The target is the HTH-type transcriptional regulator GmuR from Lactobacillaceae.

Target sequence: MCLYKNDEVYDIIRQRVLDGRPAKLEYTVMPVNRIPGITIDVLHKSIYSYIQNDLGLKIGKDSRVITAEKSDAYDIKYLDCMSDDPVLCVQQKAFLEDGRPFELSESRNRYDRGALTVSGD

Starting nanobody, numbered sequentially along the chain: QVQLQESGGGLVQAGGSLRLSCAASGTTLSGKDSGWYRQAPGKEREFVATININGNTKYADSVKGRFTISRDNAKNTVYLQMNSLKPEDTAVYYCAVKNRVLPNFHYWGQGTQVTVSS

The two are predicted to dock like this:
């Protein structure tokens, strides 16, 4: 994503809770000029549904780096992890169909509260 | 609406010390990476120090052992303690903040002047 100093972005850090317990931390940056109109209500729903259905934009490819990492200080504090607890880290760069990048993100998932499913083609 | 305000600059004799502060509003520094950069007249802005979410620090070789970056999450403020100052440390010092997913710092302060006289 090509972001310049003082470019307007949505800058989001979110904790996700599942069954009353922390499950995931999400760090997300999206350029406002590519995805206008994201509100608190959109964030509580599906951002990707908003992009596709409300804005009528087509999602292109994404690039993901998936790693197992030890919990960092933020994971310990906000995911109730111990320092030796693993997290599933998914770093993602996503593009619109026309090749313009619209999202940089990292999710850090508790080892015991989810899985990433990948289907091959 | 992220705003960064540097303070603590000024004129100091070589060998002296200064402590720079950067107060943030519109964001919480505990969840972000922070750093200090500097720019001397006629030169490009250069890296000085960073502190990440975990509190891990990195320093430019030219300041290692003399400067210390720190963060006070309760005051939402990042600091640069500068000891054993040299005339070549004279520059405008900028505070910088970013979301961890960004490769480069996105939010910048307006800078504070540090002048080190011999």
């Amino acid at each position: 994503m090509c972001l310049y100093k003082n470019d307007e972005v949505y800058d989001i850090i979110r904790q996700r809770v599942l069954d009353g317990r922390p499950a995931k931390l999400e760090y997300t940056v999206m350029p406002v000029n590519r995805i206008p109109g994201i509100t608190i209500d959109v964030l509580h729903k599906s951002i990707y549904s908003y992009i596709q259905n409300d804005l009528g934009l087509k999602i292109g490819k994404d690039s993901r780096v998936i790693t197992a990492e030890k919990s960092d200080a933020y994971d310990i504090k906000y995911l109730d992890c111990m320092s030796d607890d693993p997290v599933l880290c998914v770093q993602q760069k996503a593009f619109l169909e026309d090749g313009r990048p619209f999202e940089l993100s990292e999710s850090r998932n508790r080892y015991d509260r989810g899985a990433l499913t990948v289907s091959g083609d | 609406q992220v705003q960064l305000q540097e303070s603590g600059g000024g004129l100091v004799q070589a060998g002296g010390s200064l402590r720079l502060s950067c107060a943030a509003s519109g964001t919480t520094l505990s969840g972000k990476d922070s750093g200090w950069y500097r720019q001397a007249p006629g030169k490009e802005r250069e890296f000085v120090a960073t502190i990440n979410i975990n509190g891990n620090t990195k320093y430019a070789d030219s300041v290692k052992g003399r400067f210390t970056i720190s963060r006070d999450n309760a005051k939402n403020t990042v600091y640069l303690q500068m000891n054993s100052l040299k005339p070549e440390d004279t520059a405008v010092y900028y505070c910088a903040v970013k979301n961890r997913v960004l490769p480069n710092f996105h939010y910048w302060g307006q800078g504070t002047q540090v002048t080190v006289s011999s």

All structures and binding effects described here come from computation, not measurement.

The first mutant is N54R in CDR2, where the asparagine rests against the target's D72 and A73 and hydrogen-bonds to the A73 backbone. Predicted affinity decreases sharply, and no reliable complex emerges. Arginine might seem a good partner for D72, but it is probably too long to reproduce that close backbone contact.

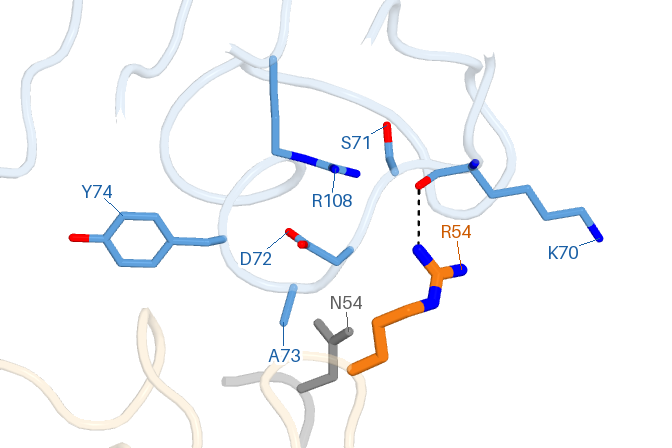
N54R near target D72, A73 and Y74, with the old side chain gray, the new one orange and target residues blue. Here and below, any dashes link polar atoms that lie close in one sampled model; the text counts only contacts that most of the models share.

The next mutant combines K32H in CDR1 with N99Y and V101W in CDR3. K32 forms a salt bridge with target D11, N99 hydrogen-bonds to D11 and touches V29, and V101 sits among the target's Y27, V29, L104, S105 and E106. The calculation strongly disfavors the combination and cannot place it with confidence. Lost charge pairing and crowding by the aromatic rings are both plausible causes.

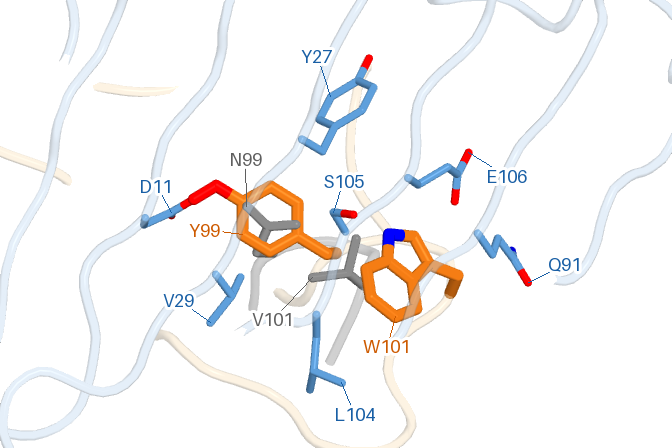
V101W and N99Y with target D11, Y27, V29 and L104.

S30L, K32Y and N99T alter a CDR1 serine that only grazes target Y74, along with the lysine and asparagine that hold D11. This mutant comes out behind in the prediction. L30 lies against the target's helical A73, Y74 and K77, and Y32 hydrogen-bonds to D11 and touches I13. T99 still touches D11, but without its hydrogen bond or the V29 contact. Binder I53 shifts from target Y27 and Y74 to D72. The added packing apparently cannot offset a weaker grip on D11.

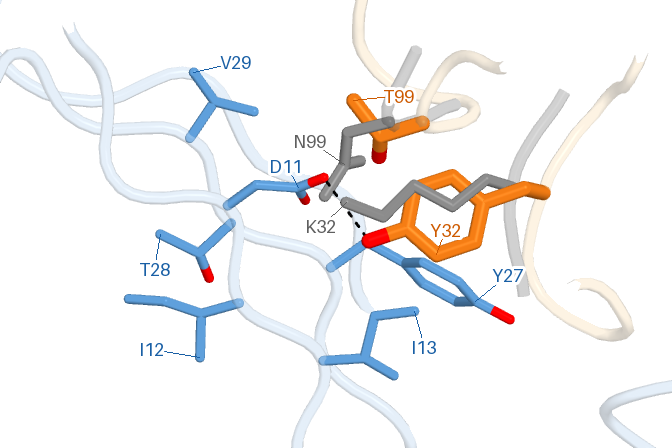
N99T and K32Y with target D11, I13 and V29.

With N54S, N99K and L102S, the changes fall on the hydrogen-bond partners of target A73 and D11 and on a CDR3 leucine that leans on target V29. They are predicted to weaken binding greatly, leaving no dependable pose. Lysine could in principle pair with D11, but may not fit here, and serine offers V29 little nonpolar surface.

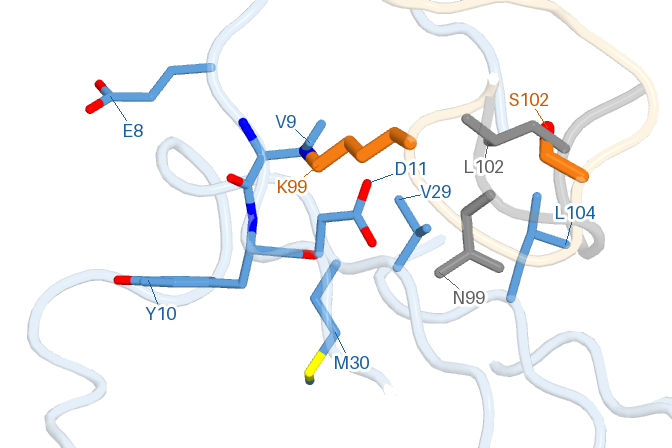
N99K and L102S laid onto the parent's pose, near target D11 and V29.

G31V, R100Y and L102I come next. G31 in CDR1 skims the target's I13, Y27 and Y74, and L102 touches V29. R100 in CDR3 forms salt bridges with target D72 and E106 and hydrogen-bonds to Y27, despite the nearby positive charge of target R108. Predicted affinity falls steeply, and the nanobody docks differently: V31 meets target V65 and Q91, Y100 meets Q91 and L104, and I102 meets Y27. Losing the salt bridges may have released the original orientation.

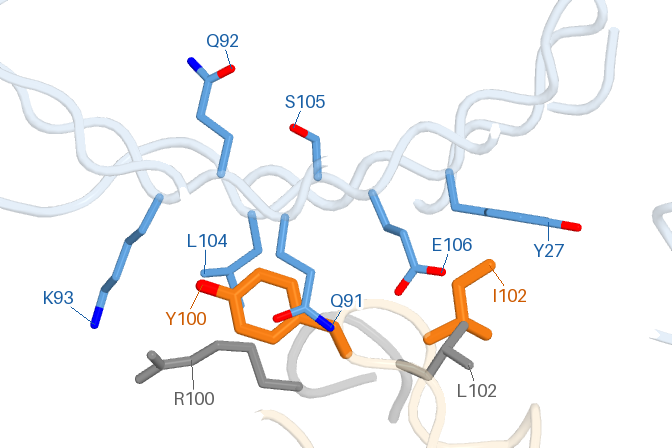
R100Y and L102I with the old binder laid onto the new pose, near target Y27, Q91 and L104.

G31P joins K32Y and N99T, replacing that lightly touching glycine and the same partners of target D11. The set is expected to reduce affinity. P31 packs against target I13 and Y74, and Y32 hydrogen-bonds to D11, but T99 merely touches the aspartate and binder Y107 loses hold of it entirely. Again, extra packing seems a poor trade for polar contacts at D11.

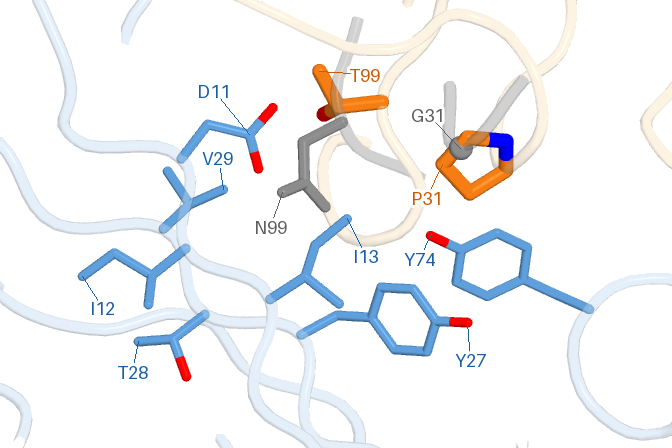
N99T and G31P with target D11, I13 and Y74.

G31M alone puts a long side chain where the glycine brushes target I13, Y27 and Y74. It is heavily disfavored by the calculation, with no convincing pose. There may be too little room for methionine, or the loop may depend on a backbone shape that it adopts poorly.

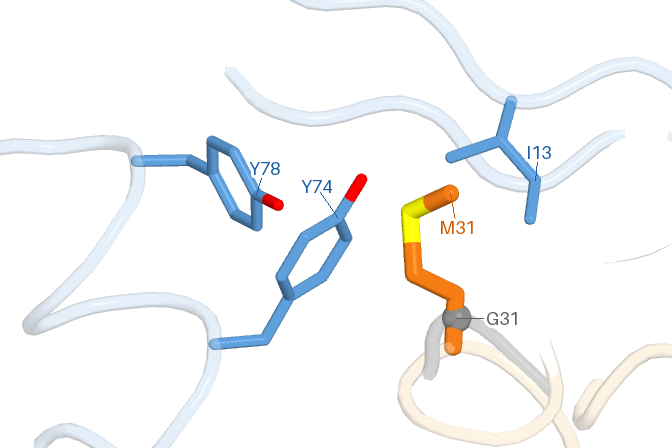
G31M with target I13, Y74 and Y78.

Another mutant, G31V with N54D and N99S, changes that glycine and the asparagines bonded to target A73 and D11. It lands far behind in the prediction and finds no settled orientation. Aspartate at 54 would bring negative charge beside target D72, and serine may be too short to reach D11, though the effects cannot be separated.

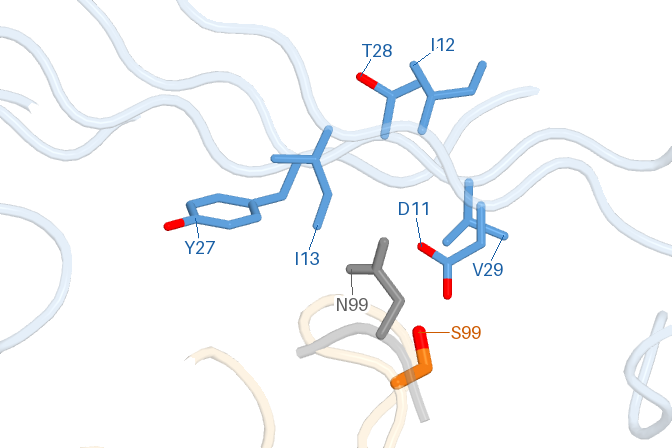
N99S with target D11, I12 and V29.

R100F by itself replaces the arginine that bridges target D72 and E106 and lies against Y27. Predicted affinity decreases drastically, and the model no longer places the binder reliably. A phenyl ring could pack on Y27, so the loss suggests that the arginine's charge and hydrogen bonding matter more than its bulk.

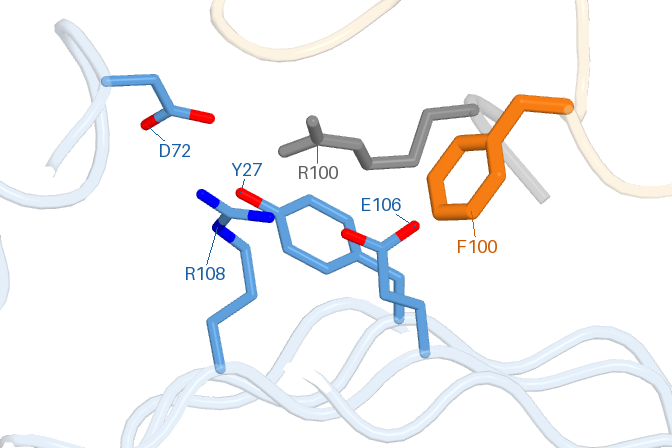
R100F laid onto the parent's pose, near target Y27, D72, E106 and R108.

G31S, K32D and Y107W change the glycine near target I13, the lysine paired with D11, and a CDR3 tyrosine that also hydrogen-bonds to D11. Together they are expected to reduce affinity severely, and no trustworthy complex forms. The charge reversal is the obvious suspect, since it would face one carboxylate with another.

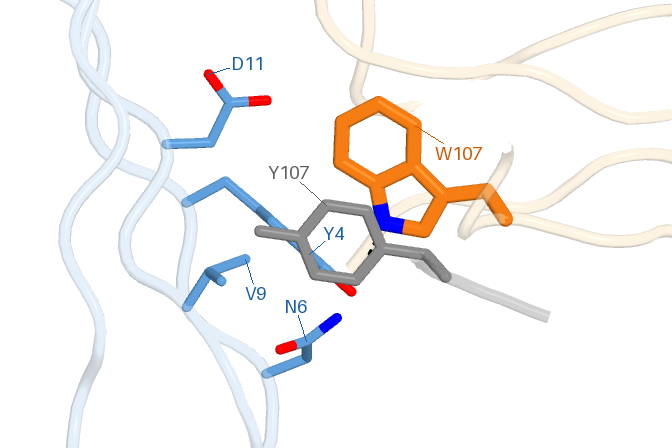
Y107W with target Y4, V9 and D11.

V101F, on its own, enlarges the valine lodged among target Y27, V29 and L104 through E106. The calculation disfavors it by a wide margin and gives no firm pose. This patch of strands probably has room for a compact side chain but not a ring.

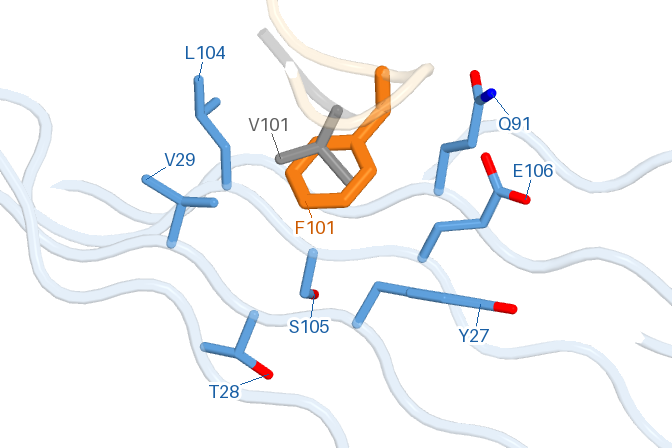
V101F with target Y27, V29, L104 and E106.

K32Y and N99T, at the contacts with target D11, now accompany H106R. This CDR3 histidine touches target V9 and hydrogen-bonds to the D7 backbone. The mutant is predicted to weaken binding greatly and has no credible pose. Arginine evidently does not compensate for the other changes, and may disturb the histidine's contacts as well.

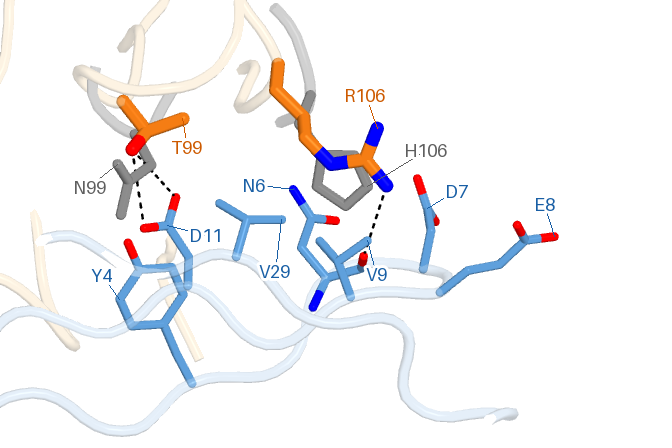
H106R and N99T with target D7, V9 and D11.

G31D, N54K and R100K replace the glycine beside target Y74, the asparagine on the A73 backbone, and the arginine between D72 and E106. Predicted affinity drops a long way, with the binding mode unresolved. Lysine keeps the charge at 100 but lacks arginine's broad hydrogen-bonding head; either of the other changes could also be responsible.

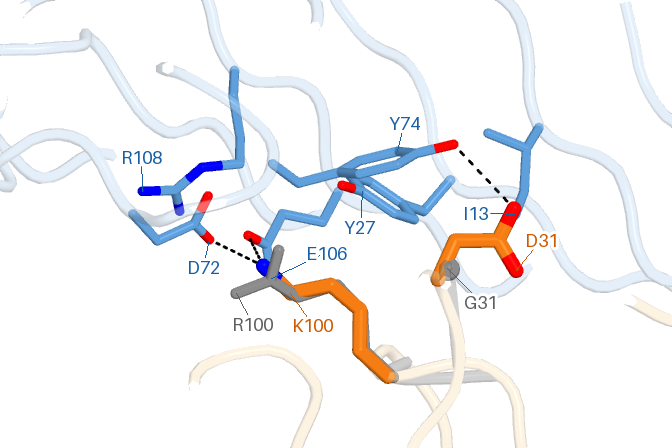
R100K and G31D with target Y27, D72, Y74 and E106.

In G31K, V101N and H106F, the residues replaced lie near target I13, against V29 and L104, and along D7 and V9, respectively. This mutant trails far behind in the prediction, without a reliable pose. Asparagine is close to valine in size, but its amide would plausibly sit badly on a largely nonpolar patch.

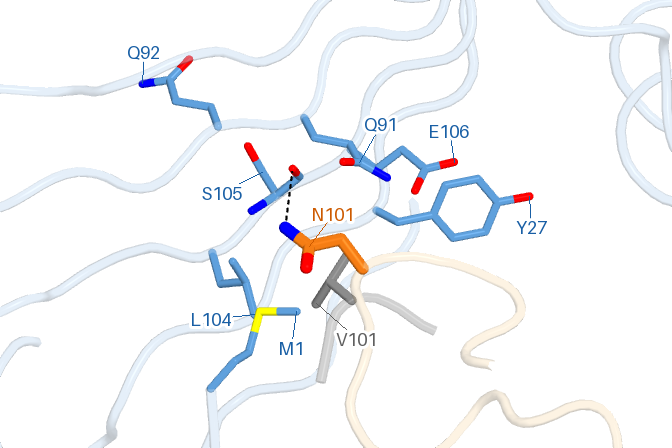
V101N with target Y27, L104 and E106.

L102M is a lone change to the leucine resting on target V29. Predicted affinity increases, and this mutant replaces the starting design as the parent. M102 touches the same V29, so the contacts do not explain the gain; the flexible, unbranched chain may simply fit better.

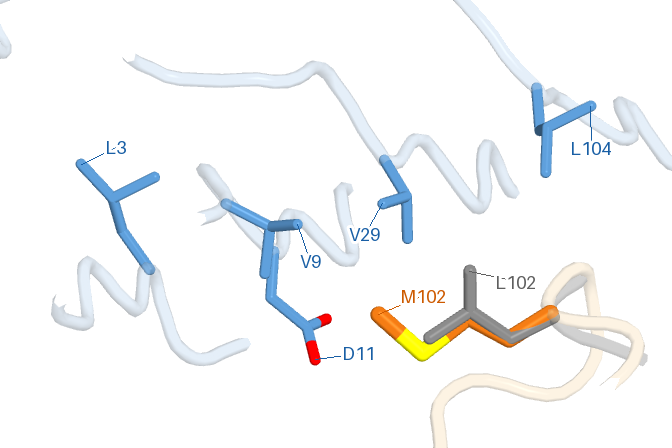
L102M with target V9, V29 and L104.

On this parent, K32Y and N99T are combined with N104G. K32 pairs with target D11 and now also touches I13, N99 bonds to D11, and binder N104 in CDR3 has no consistent contact. The calculation strongly disfavors the result and yields no dependable complex. The shared K32Y and N99T pair looks like a liability, though glycine could also loosen the loop.

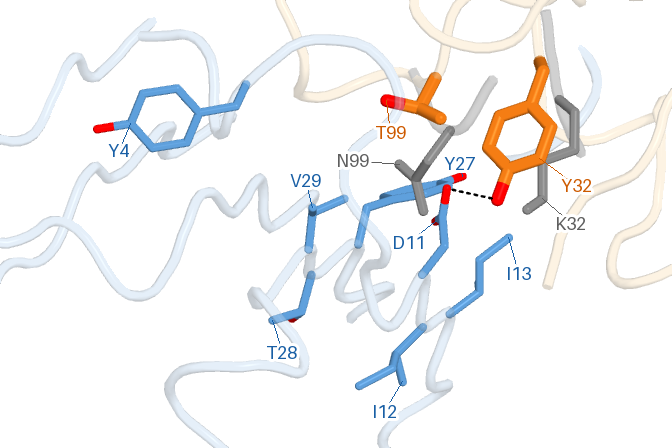
N99T and K32Y with target D11, I13 and V29.

G26S and T28S, at CDR1 positions that make no lasting contact, come with R100Y at the arginine bridging target D72 and E106. They are expected to reduce affinity greatly, and the placement is uncertain. Given what R100F did alone, the missing salt bridges are the likeliest cause.

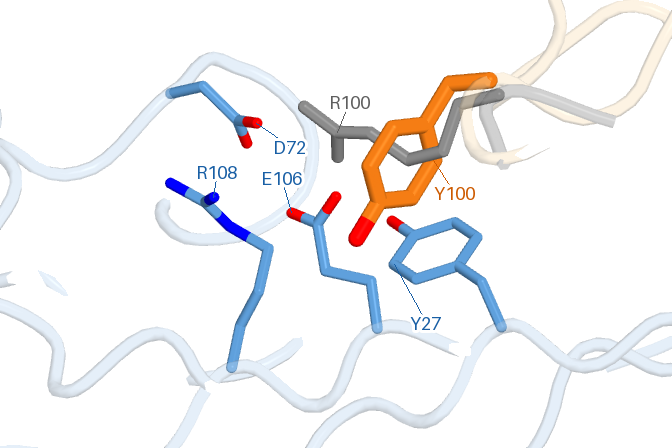
R100Y laid onto the parent's pose, near target Y27, D72 and E106.

S30N, K32R and Y107L alter the serine grazing target Y74, the lysine on D11 and I13, and the tyrosine bonded to D11. The combination is expected to enhance affinity and becomes the parent, retaining L102M. N30 packs against Y74, R32 keeps the salt bridge and the I13 contact, and L107 rests on target Y4. Binder H106 leaves V9 and hydrogen-bonds to D11, while R100 gains packing on target R108 and I53 loses Y27. Keeping D11 well supplied with partners while adding packing may explain the gain, but no single change can take the credit.

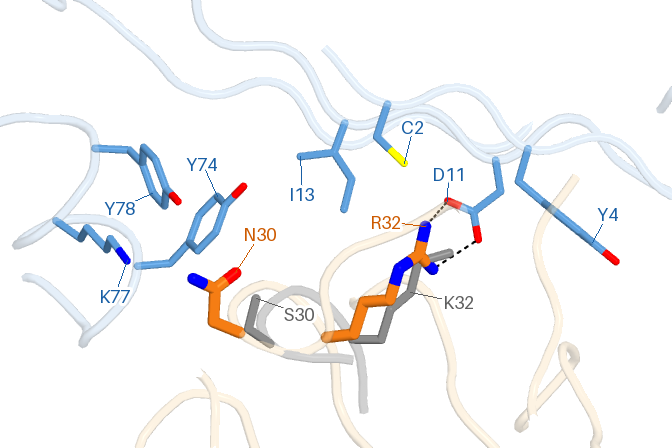
K32R and S30N with target D11, I13 and Y74.

N99D, R100K and V101I are conservative changes in CDR3. N99 bonds to target D11 and, in this parent, the I12 backbone; R100 bridges D72 and E106; and V101 nestles against Y27, V29 and L104. Predicted affinity decreases sharply, no convincing pose remains, and the parent stands. Aspartate would likely repel D11, while lysine and isoleucine may be imperfect fits to closely matched sites.

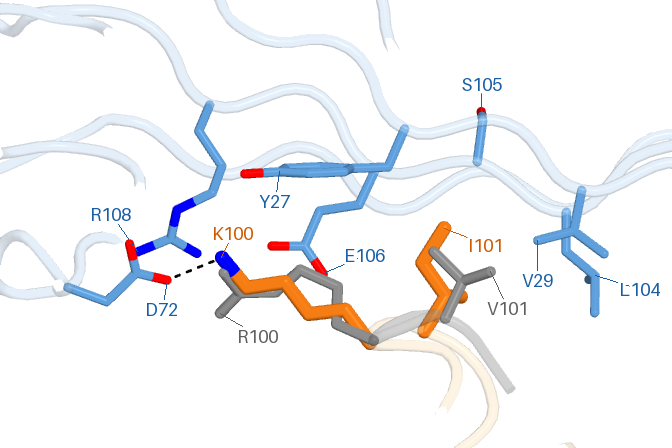
V101I and R100K with target Y27, V29, D72 and E106.

The best design overall carries S30N, K32R, L102M and Y107L. It comes out ahead of the start in the prediction, with an interface modelled at moderate confidence.

Final sequence: QVQLQESGGGLVQAGGSLRLSCAASGTTLNGRDSGWYRQAPGKEREFVATININGNTKYADSVKGRFTISRDNAKNTVYLQMNSLKPEDTAVYYCAVKNRVMPNFHLWGQGTQVTVSS

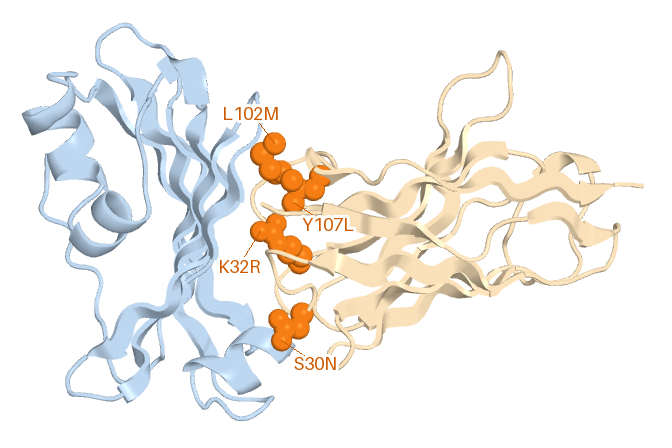
The final complex, with the target pale blue, the binder pale orange and side chains that differ from the start as orange spheres.

Against this target, the predictions favor a binder that satisfies two acidic sites and covers the nonpolar patch between them. Target D11 is best served by a positive side chain at binder position 32, with N99 and H106 supplying hydrogen bonds. Target D72 and E106 call for arginine at 100, and the A73 backbone for asparagine at 54. The patch around target Y27, V29 and L104 suits a compact valine at 101, with methionine preferred over leucine at 102. At the edges, N30 on target Y74 and L107 on target Y4 are favored as a set with R32.

The calculations argue against aromatic rings at 100 or 101, arginine at 54, and replacing G31, although only methionine was tried alone there. Mutants that put acids beside target D11 or D72, or that pair K32Y with N99T, also consistently fall behind in the prediction, so added packing is best sought with the existing charge pairs intact.